# Designing an antibody Fv against an AraC family transcriptional regulator

The target, an AraC family transcriptional regulator from Gammaproteobacteria: MPSSNDKLLQPILHTLEHQPTNEKSLKEWADELHTTERTLARHCQDKLGMSFTEWRQRRKFLYSLHLLRKGLSVKEIALTLGYHQASPFISLFKRHAACTPEQYRQRFYPRTEQPQ

The starting Fv, with VH and VL each numbered sequentially: VH: QVQLQESGPGLVKPSETLSLTCTVSGGSISQNFVAWGWIRQPPGKGLEWIGSITYDGEAIYNPSLKSRVTISVDTSKNQFSLKMNSMTAADTAVYYCAREIVGFLLGPIPIVIKYFDYWGQGTLVTVSS VL: QSALTQPPSVSGAPGQRVAISCTGSSALIGDGNPVHWYQQLPRTAPKLLIYGSNKRPSGVPDRFSGSQSGTSASLVITGLQPEDEADYFCQSYDLNFEVNVFGTGTKVTVL

Computed backbone of the complex, before any changes:
């Protein structure tokens, strides 16, 4: 996962590493850091090699793997990541993993403690 | 064993669209944890990944080619296809289809890995007037 | 920017050891991002030789081995044989740009 010691981006990256579900927009970050959205967008491209939106979506995907290991349902994971429905989370997951979240769980963390 | 075979024209005129098909045999195209990819190699040069698609239609493209490439899948025929618009002489290459394995290294931070375990024999596409 | 750099050529006599380097950015090779290797015999398709940095698919002889450290990966061929004369490519997946990146390629010549 890309990271940077860039002084402007560091507060944003630190927050998102500890709160992967944070939904603060790039504009809101710019206001908080006393800079412009254009400046932050340029730093994202220069230091991370991608847009802020792309970077955040990859953080959500990586965090979803952790939540699948913990046994959360697909619906619970989607809500935890800030989606209103499971479908957009499933699409994001398939794009990165070439499988559904449930298929990933069944392959790597089969449920042996679930009531039948 | 899964086998892949490219088919399509060997000659394309400049500005025309390349259309290639890959037929998968010895196994179903409808597999989880895989994608189906296109890679090209200009004569005497290296390999360039064009894009990949899952059997349910999720496609990812090389950013350098994305504006003129479309990959599609037809599970009923066990095939996937490549369209590349606006062909030029620089697009002359051997075009390969391949199966892309999507794997994971589990740990505190999981790592997604992708590699190509089965390849077609390739088809030369020449762009010439 | 995503690039994997290899030496253009290496050579060795039969029975000798040759090594092929693959170097790239920390995004391509660093942080445990594994490198895969392909052998391409003359006028044939590439064939998977090593995956996951150091694993051999069934049918690949144990004289082929891979290793990785830092931003560098290495393919080693011991007991070099005439049929090993081929082009060799490294490859990794760059999650940052969602792109599969192949190395520049190395021609192995058996003397």
């Amino acid at each position: 996962m890309p990271s940077s010691n860039d002084k402007l981006l560091q507060p944003i990256l630190h927050t998102l590493e500890h709160q992967p579900t944070n939904e603060k927009s790039l504009k809101e970050w710019a206001d908080e850091l006393h800079t412009t959205e254009r400046t932050l967008a340029r730093h994202c491209q220069d230091k991370l090699g991608m847009s802020f939106t792309e970077w955040r979506q990859r953080r959500k995907f990586l965090y979803s793997l952790h939540l699948l290991r913990k046994g959360l349902s697909v619906k619970e994971i989607a809500l935890t990541l800030g989606y209103h429905q499971a479908s957009p989370f499933i699409s994001l997951f398939k794009r990165h993993a070439a499988c559904t979240p449930e298929q990933y769980r069944q392959r790597f963390y089969p449920r042996t403690e679930q009531p039948q | 064993q899964v086998q892949l075979q490219e088919s399509g024209p060997g000659l394309v005129k400049p500005s025309e669209t390349l259309s290639l098909t890959c037929t998968v045999s010895g196994g179903s195209i409808s597999q989880n944890f895989v994608a189906w990819g296109w890679i090209r190699q200009p004569p005497g040069k290296g390999l360039e990944w064009i894009g990949s698609i899952t059997y349910d239609g999720e496609a990812i493209y090389n950013p350098s080619l994305k504006s003129r490439v479309t990959i599609s899948v037809d599970t009923s025929k066990n095939q996937f296809s490549l369209k590349m618009n606006s062909m030029t002489a620089a697009d002359t290459a051997v075009y390969y289809c391949a199966r892309e394995i999507v794997g994971f290294l589990l740990g505190p931070i999981p790592i997604v890995i992708k590699y190509f375990d089965y390849w077609g024999q390739g088809t030369l596409v020449t762009v010439s007037s | 920017q995503s690039a994997l750099t290899q030496p253009p050529s290496v050579s060795g006599a039969p029975g000798q050891r040759v090594a092929i380097s693959c170097t790239g950015s920390s995004a391509l090779i660093g942080d445990g991002n594994p490198v895969h290797w392909y052998q391409q015999l003359p006028r044939t398709a590439p064939k998977l030789l090593i995956y996951g940095s150091n694993k051999r698919p069934s049918g690949v002889p144990d004289r082929f081995s891979g290793s990785q450290s830092g931003t560098s990966a290495s393919l080693v061929i011991t007991g070099l044989q005439p049929e090993d004369e081929a082009d060799y490519f490294c490859q990794s997946y760059d999650l940052n740009f969602e792109v599969n990146v192949f190395g520049t390629g190395t021609k192995v010549t058996v003397l």

All structures and outcomes here are computed predictions, and none has been checked by experiment.

## The VH loops and CDR-L3

What happens when two aromatic residues are replaced, with VH Phe33His in CDR-H1 and VH Phe104Leu in CDR-H3? The parent, here the starting Fv, cannot be placed reliably on the target, so neither ring has known partners. Predicted binding is reduced, and the candidate's placement is also uncertain. Histidine is more polar than phenylalanine and leucine is smaller, but no contacts tell us whether either difference matters. The parent stays.

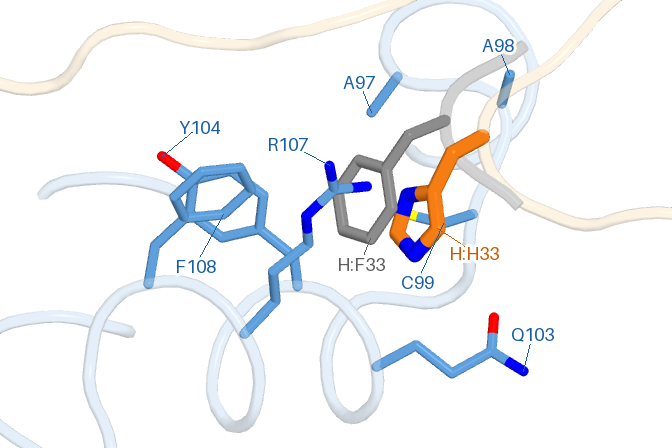
VH Phe33His is shown with target Ala98, Cys99 and Arg107, the old side chain in gray, the new one in orange and target residues in blue. These views use one predicted model apiece and draw its polar contacts as dashes; the text goes by what most predictions agree on, which may be fewer bonds.

Does it help to put the rings elsewhere, combining VH Phe33Ile with VH Asp56Trp in CDR-H2 and VL Leu95Trp and Asn96Asp in CDR-L3? This candidate is predicted to bind worse and is dropped. Tryptophan offers a broad surface for burial, but it needs a matching surface opposite, and no dependable binding mode emerges.

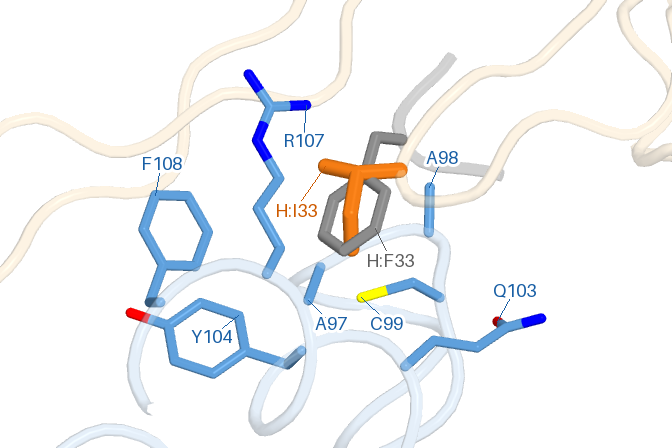
VH Phe33Ile is shown with target Ala98, Cys99, Arg107 and Phe108.

What if VH Phe33Ile comes with only VL Asn96Tyr, which exchanges a small amide for a phenol ring? Predicted affinity falls, so neither change is kept. The complex is too uncertain to show which is responsible.

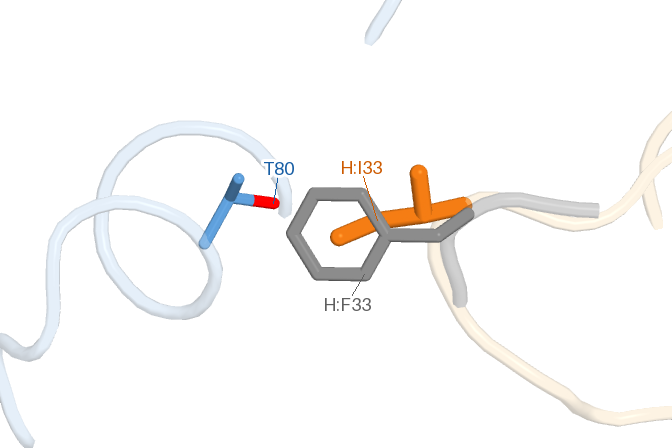
VH Phe33Ile appears near target Thr80, with the parent overlaid on the candidate's pose.

How does the Fv fare with VH Phe33Leu, Phe104Leu and Leu106Gln, plus VL Leu95Tyr? It is expected to be a weaker binder, and the parent stands. VH gives up two rings and gains a polar amide in CDR-H3, which may cost useful hydrophobic surface, though there is no trustworthy interface to confirm this.

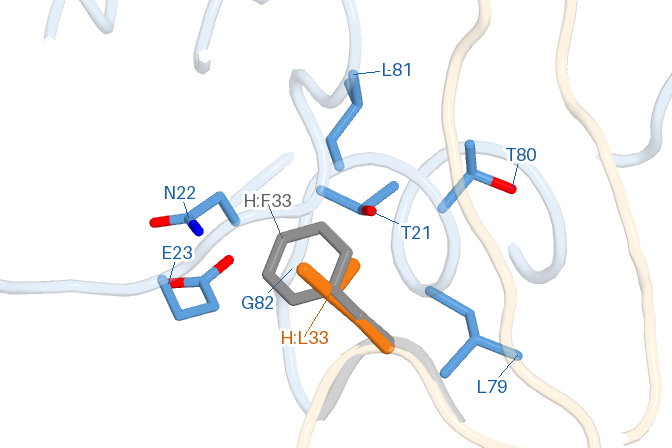
VH Phe33Leu appears near target Asn22, Thr80 and Leu81, with the parent overlaid on the candidate's pose.

Suppose CDR-H3 gains bulk through VH Gly107Leu and Val112Tyr, alongside VH Phe33Ile: what follows? Predicted binding is reduced, and the changes are discarded. Replacing glycine restricts a loop's backbone, and tyrosine needs more room than valine, but the unsettled model cannot tie the loss to either effect.

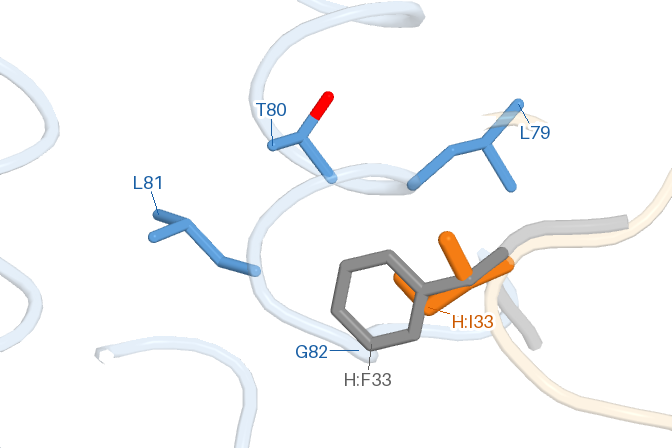
VH Phe33Ile appears near target Leu79 to Gly82, with the parent overlaid on the candidate's pose.

What about leaving the rings alone and changing three valines, with VH Val34Leu in CDR-H1 and VH Val102Pro and Val112Ala in CDR-H3? The candidate is predicted to bind worse and is set aside, again without a clear placement. Proline constrains the backbone and alanine removes bulk, so an altered loop shape is one possible cause.

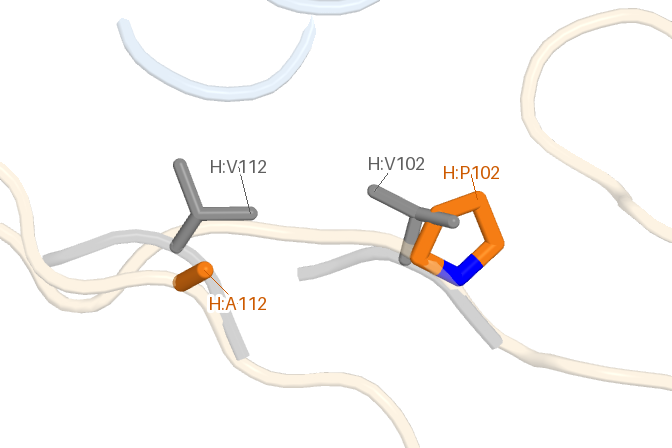
VH Val102Pro and Val112Ala are shown with the parent overlaid on the candidate's pose and no target residue close enough to draw.

Would a positive charge in CDR-L3, from VL Asn96Arg, pair well with VH Phe33Leu? Predicted affinity falls, leaving the parent in place. Arginine can form salt bridges, but no partner can be assigned to it here, and the result goes unexplained.

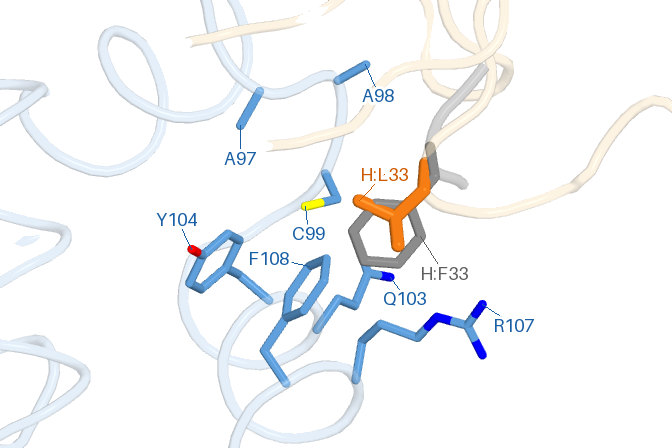
VH Phe33Leu is shown with target Ala98, Cys99 and Arg107.

Can a ring move along CDR-H3, through VH Phe104Leu and Leu106Phe? The swap is expected to give a weaker binder and is not kept. No reliable contacts appear, but the loop's composition is identical, which suggests that the position of each side chain matters beyond overall hydrophobicity.

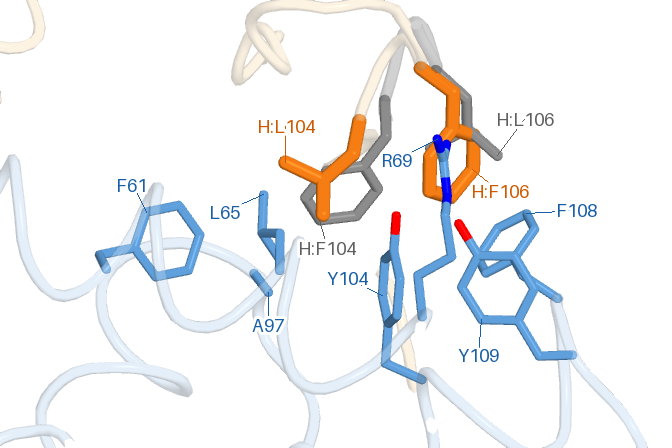
VH Phe104Leu and Leu106Phe are shown with target Arg69, Tyr104, Phe108 and Tyr109.

What comes of touching four loops at once, with VH Asn32Ser in CDR-H1, VH Glu58Asp in CDR-H2, VH Leu106Pro in CDR-H3 and VL Phe97Tyr in CDR-L3? Predicted binding is reduced, and the parent remains. Aspartate keeps the charge with less reach, and proline stiffens the backbone, but the binding geometry is too doubtful to single out a cause.

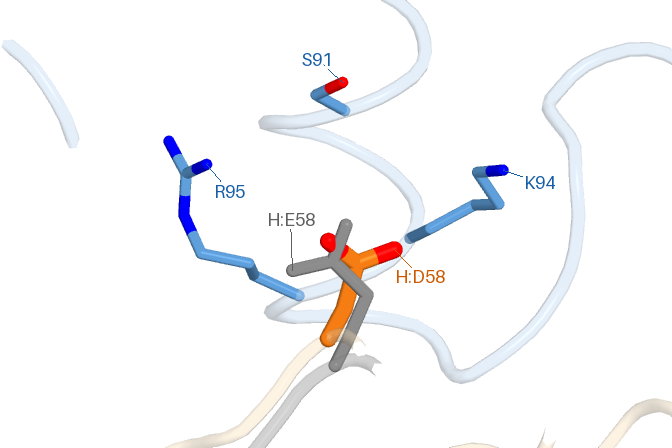
VH Glu58Asp is shown with target Ser91, Lys94 and Arg95.

Does more backbone freedom help, if VH Pro110Leu in CDR-H3 and VL Phe97Gly come with VH Thr54Asn in CDR-H2 and VL Asn96Asp? This candidate is predicted to bind worse and is dropped. Flexible loops generally cost more to order on binding, although without a credible complex that is only a guess.

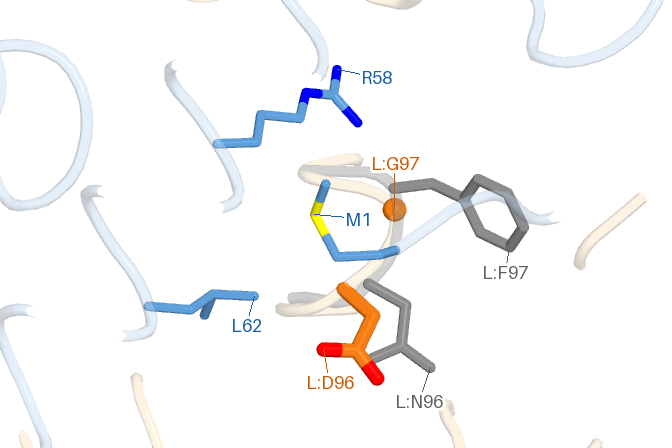
VL Asn96Asp and Phe97Gly appear near target Met1, Arg58 and Leu62, with the parent overlaid on the candidate's pose.

What if a CDR-H1 side chain grows, with VH Ala35Met, while one in CDR-H2 becomes smaller and more polar, with VH Ile60Thr? Neither old residue has known partners. Predicted binding is improved, and the Fv now takes a confident position on the target. VH Met35 rests against target Ala98, and VH Thr60 against target Arg95.

Methionine plausibly fills space beside the small alanine, while threonine may suit a charged neighbour better than isoleucine does. Their contributions cannot be separated, and both pass into the new parent.

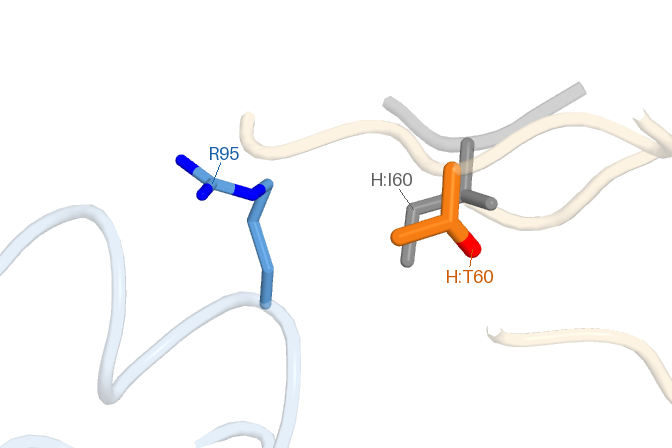
VH Ile60Thr is shown with target Arg95.

## CDR-L3 and the VH loops around target Arg58, His96 and Ala98

How does this parent respond to VH Val102Trp with VL Tyr93His, Phe97Tyr and Glu98Gln? VH Val102 sits against target Ala97 and Ala98, VL Tyr93 grazes target His96, and VL Phe97 lies on target Gly49. VL Glu98 lies against target Arg58 and His96, forming a salt bridge with the first and a hydrogen bond with the second.

Predicted affinity falls sharply, the placement becomes unreliable, and the parent is retained. Tryptophan may be too large for the space that valine fills, though the CDR-L3 changes could also contribute.

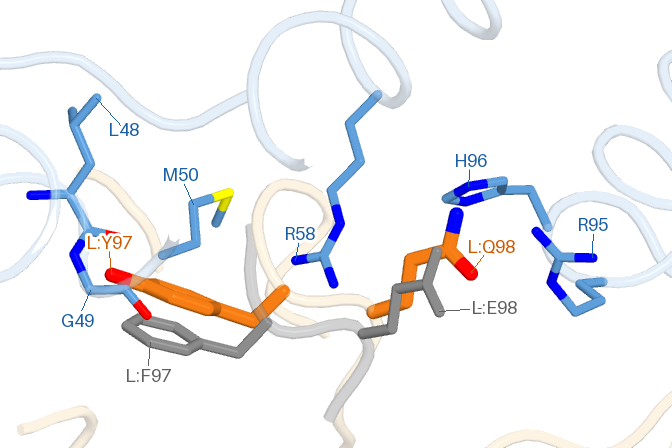
VL Phe97Tyr and Glu98Gln are overlaid on the parent's pose near target Gly49, Arg58 and His96.

What do VH Thr60Phe and Leu106Lys do together with VL Tyr93Asp and Phe97Asn? In the parent, VH Thr60 meets target Arg95 and VH Leu106 meets target Phe108, while VL Tyr93 brushes target His96 and VL Phe97 covers target Gly49.

The candidate is expected to be a much weaker binder and is discarded. It has no well-defined binding mode. Putting charged or polar groups where leucine and phenylalanine made nonpolar contacts is a likely cost, and a ring at VH 60 may crowd the target's arginine.

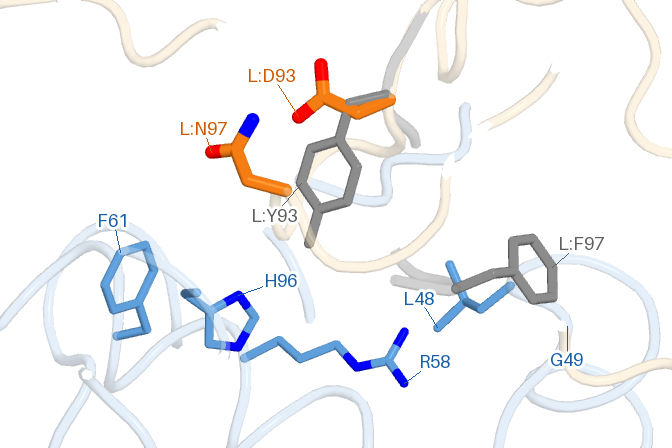
VL Phe97Asn and Tyr93Asp are overlaid on the parent's pose near target Gly49, Phe61 and His96.

Can hydrophobic side chains stand in for a proline and two charges, through VH Pro108Val, VH Lys114Phe and VL Glu98Leu? In CDR-H3, VH Pro108 only skims target Arg69, while VH Lys114 hydrogen-bonds to the backbone of target Arg95 and His96. VL Glu98 holds its salt bridge to target Arg58 and its hydrogen bond to target His96.

Predicted binding is greatly reduced, so the parent stays. No new contacts can be trusted. Phenylalanine cannot supply lysine's hydrogen bonds, which is one plausible reason, but none of the three changes is tested alone.

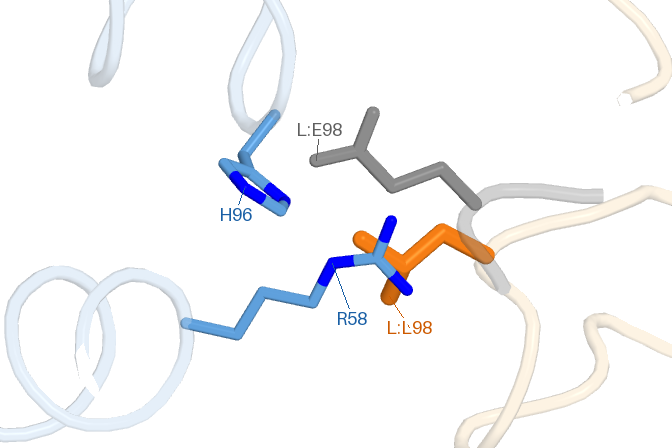
VL Glu98Leu is overlaid on the parent's pose near target Arg58 and His96.

What is the effect of VH Phe104Leu with VL Phe97Tyr? VH Phe104 nestles among target Ala97, Tyr104 and Phe108, and VL Phe97 rests on target Gly49.

The pair is predicted to bind far worse, loses its clear placement and is not kept. Leucine may fill the aromatic cluster poorly, or tyrosine's hydroxyl may be buried without a partner. Every candidate so far with either change has lost ground, but always with other changes present.

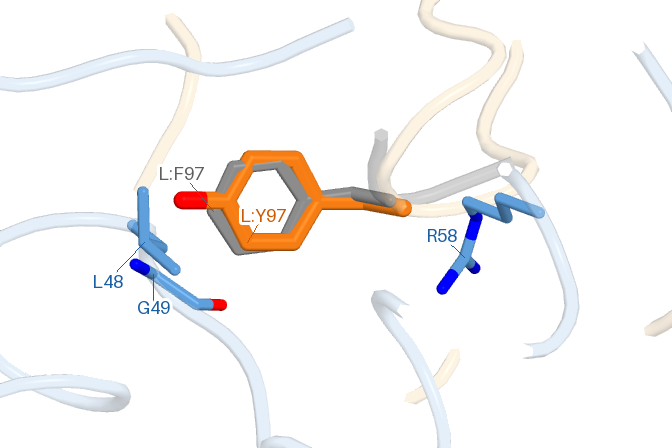
VL Phe97Tyr is shown with target Leu48, Gly49 and Arg58.

Where do VH Phe33Trp, VH Asp56Ser and VL Glu98Leu lead? VH Phe33 makes a backbone-to-backbone hydrogen bond with target Ala98 and leans on target Cys99 and Arg107. VH Asp56 forms a salt bridge with target Lys94, and VL Glu98 engages target Arg58 and His96.

Predicted affinity rises sharply, and all three changes enter the parent. VH Trp33 keeps the old contacts and also reaches target Gln103 and Phe108. VH Ser56 hydrogen-bonds to target Lys94, whose salt bridge passes to VH Glu58. VL Leu98 gives up glutamate's polar bonds but stays against target Arg58 and His96, adding target Phe61 and Leu62.

Elsewhere, VH Lys66 in the framework gains packing and a salt bridge with target Glu54. VH Glu58 loses its hydrogen bond to target Ser91, and VL Leu95 leaves target Leu62 and His96. Broader nonpolar contact probably outweighs these losses, although the credit belongs to the set. VL Glu98Leu has now appeared in both a large predicted loss and a large predicted gain, so a group's outcome is a poor verdict on any one member.

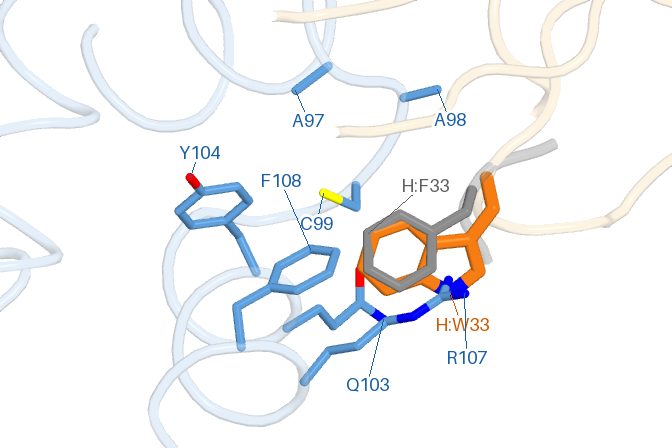
VH Phe33Trp is shown with target Ala98, Cys99, Gln103, Arg107 and Phe108.

## CDR-H3 beside target Arg69

What happens when CDR-H3 becomes more polar, with VH Gly103Glu, Leu105Asn, Gly107Glu and Ile111Val? VH Gly107 makes only glancing contact with target Arg69, and the other three have no lasting partner on the target.

The candidate is predicted to bind better, and all four changes are kept. VH Glu107 forms a salt bridge with target Arg69, which also gains a hydrogen bond to the backbone of VH Leu106 and contact with VH Pro110. VH Leu106 now reaches target Tyr109, while VL Phe97 loses contact with target Met50. The charge pair probably helps seat the loop around the arginine. The other three new residues still make no steady target contact, though they could influence loop shape.

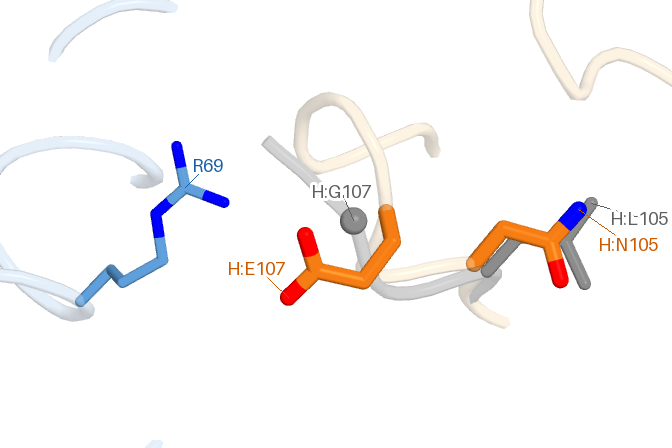
VH Gly107Glu and Leu105Asn are shown with target Arg69.

## The whole interface

The best design overall carries VH Phe33Trp, Ala35Met, Asp56Ser, Ile60Thr, Gly103Glu, Leu105Asn, Gly107Glu and Ile111Val, with VL Glu98Leu. Its interface is modelled with confidence, and it is predicted to bind far better than the starting Fv.

Its sequence is: VH: QVQLQESGPGLVKPSETLSLTCTVSGGSISQNWVMWGWIRQPPGKGLEWIGSITYSGEATYNPSLKSRVTISVDTSKNQFSLKMNSMTAADTAVYYCAREIVEFNLEPIPVVIKYFDYWGQGTLVTVSS VL: QSALTQPPSVSGAPGQRVAISCTGSSALIGDGNPVHWYQQLPRTAPKLLIYGSNKRPSGVPDRFSGSQSGTSASLVITGLQPEDEADYFCQSYDLNFLVNVFGTGTKVTVL

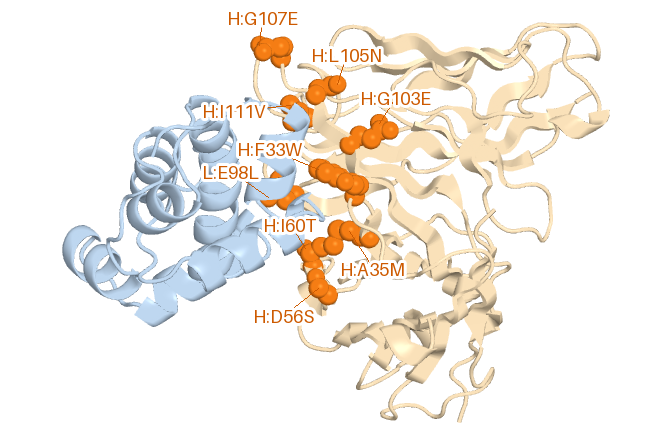
The final complex is shown with the target in pale blue, the binder in pale orange and side chains that differ from the start as orange spheres.

What, then, does this target want from a binder? The predictions favor large aromatics, VH Trp33 and Phe104, on the patch running from target Ala97 to Phe108, with VH Met35 and Val102 against target Ala98 and VH Leu106 against target Phe108 and Tyr109. They also favor nonpolar side chains in CDR-L3, where VL Phe97 ends up against target Pro2, Leu48 and Trp55, and VL Leu98 reaches target Phe61 and Leu62.

Around these patches, they favor matched polar partners: VH Glu107 for target Arg69, VH Ser56 and Glu58 for target Lys94, VH Thr60 beside target Arg95, VH Lys66 for target Glu54, and VH Lys114 for the backbone of target His96.

They disfavor combinations that put histidine or an aliphatic residue at VH 33, leucine at VH 104, proline or tryptophan at VH 102, or that replace VH Leu106, VH Lys114 or VL Phe97. Because every candidate carries several changes, each preference at a single position remains an inference.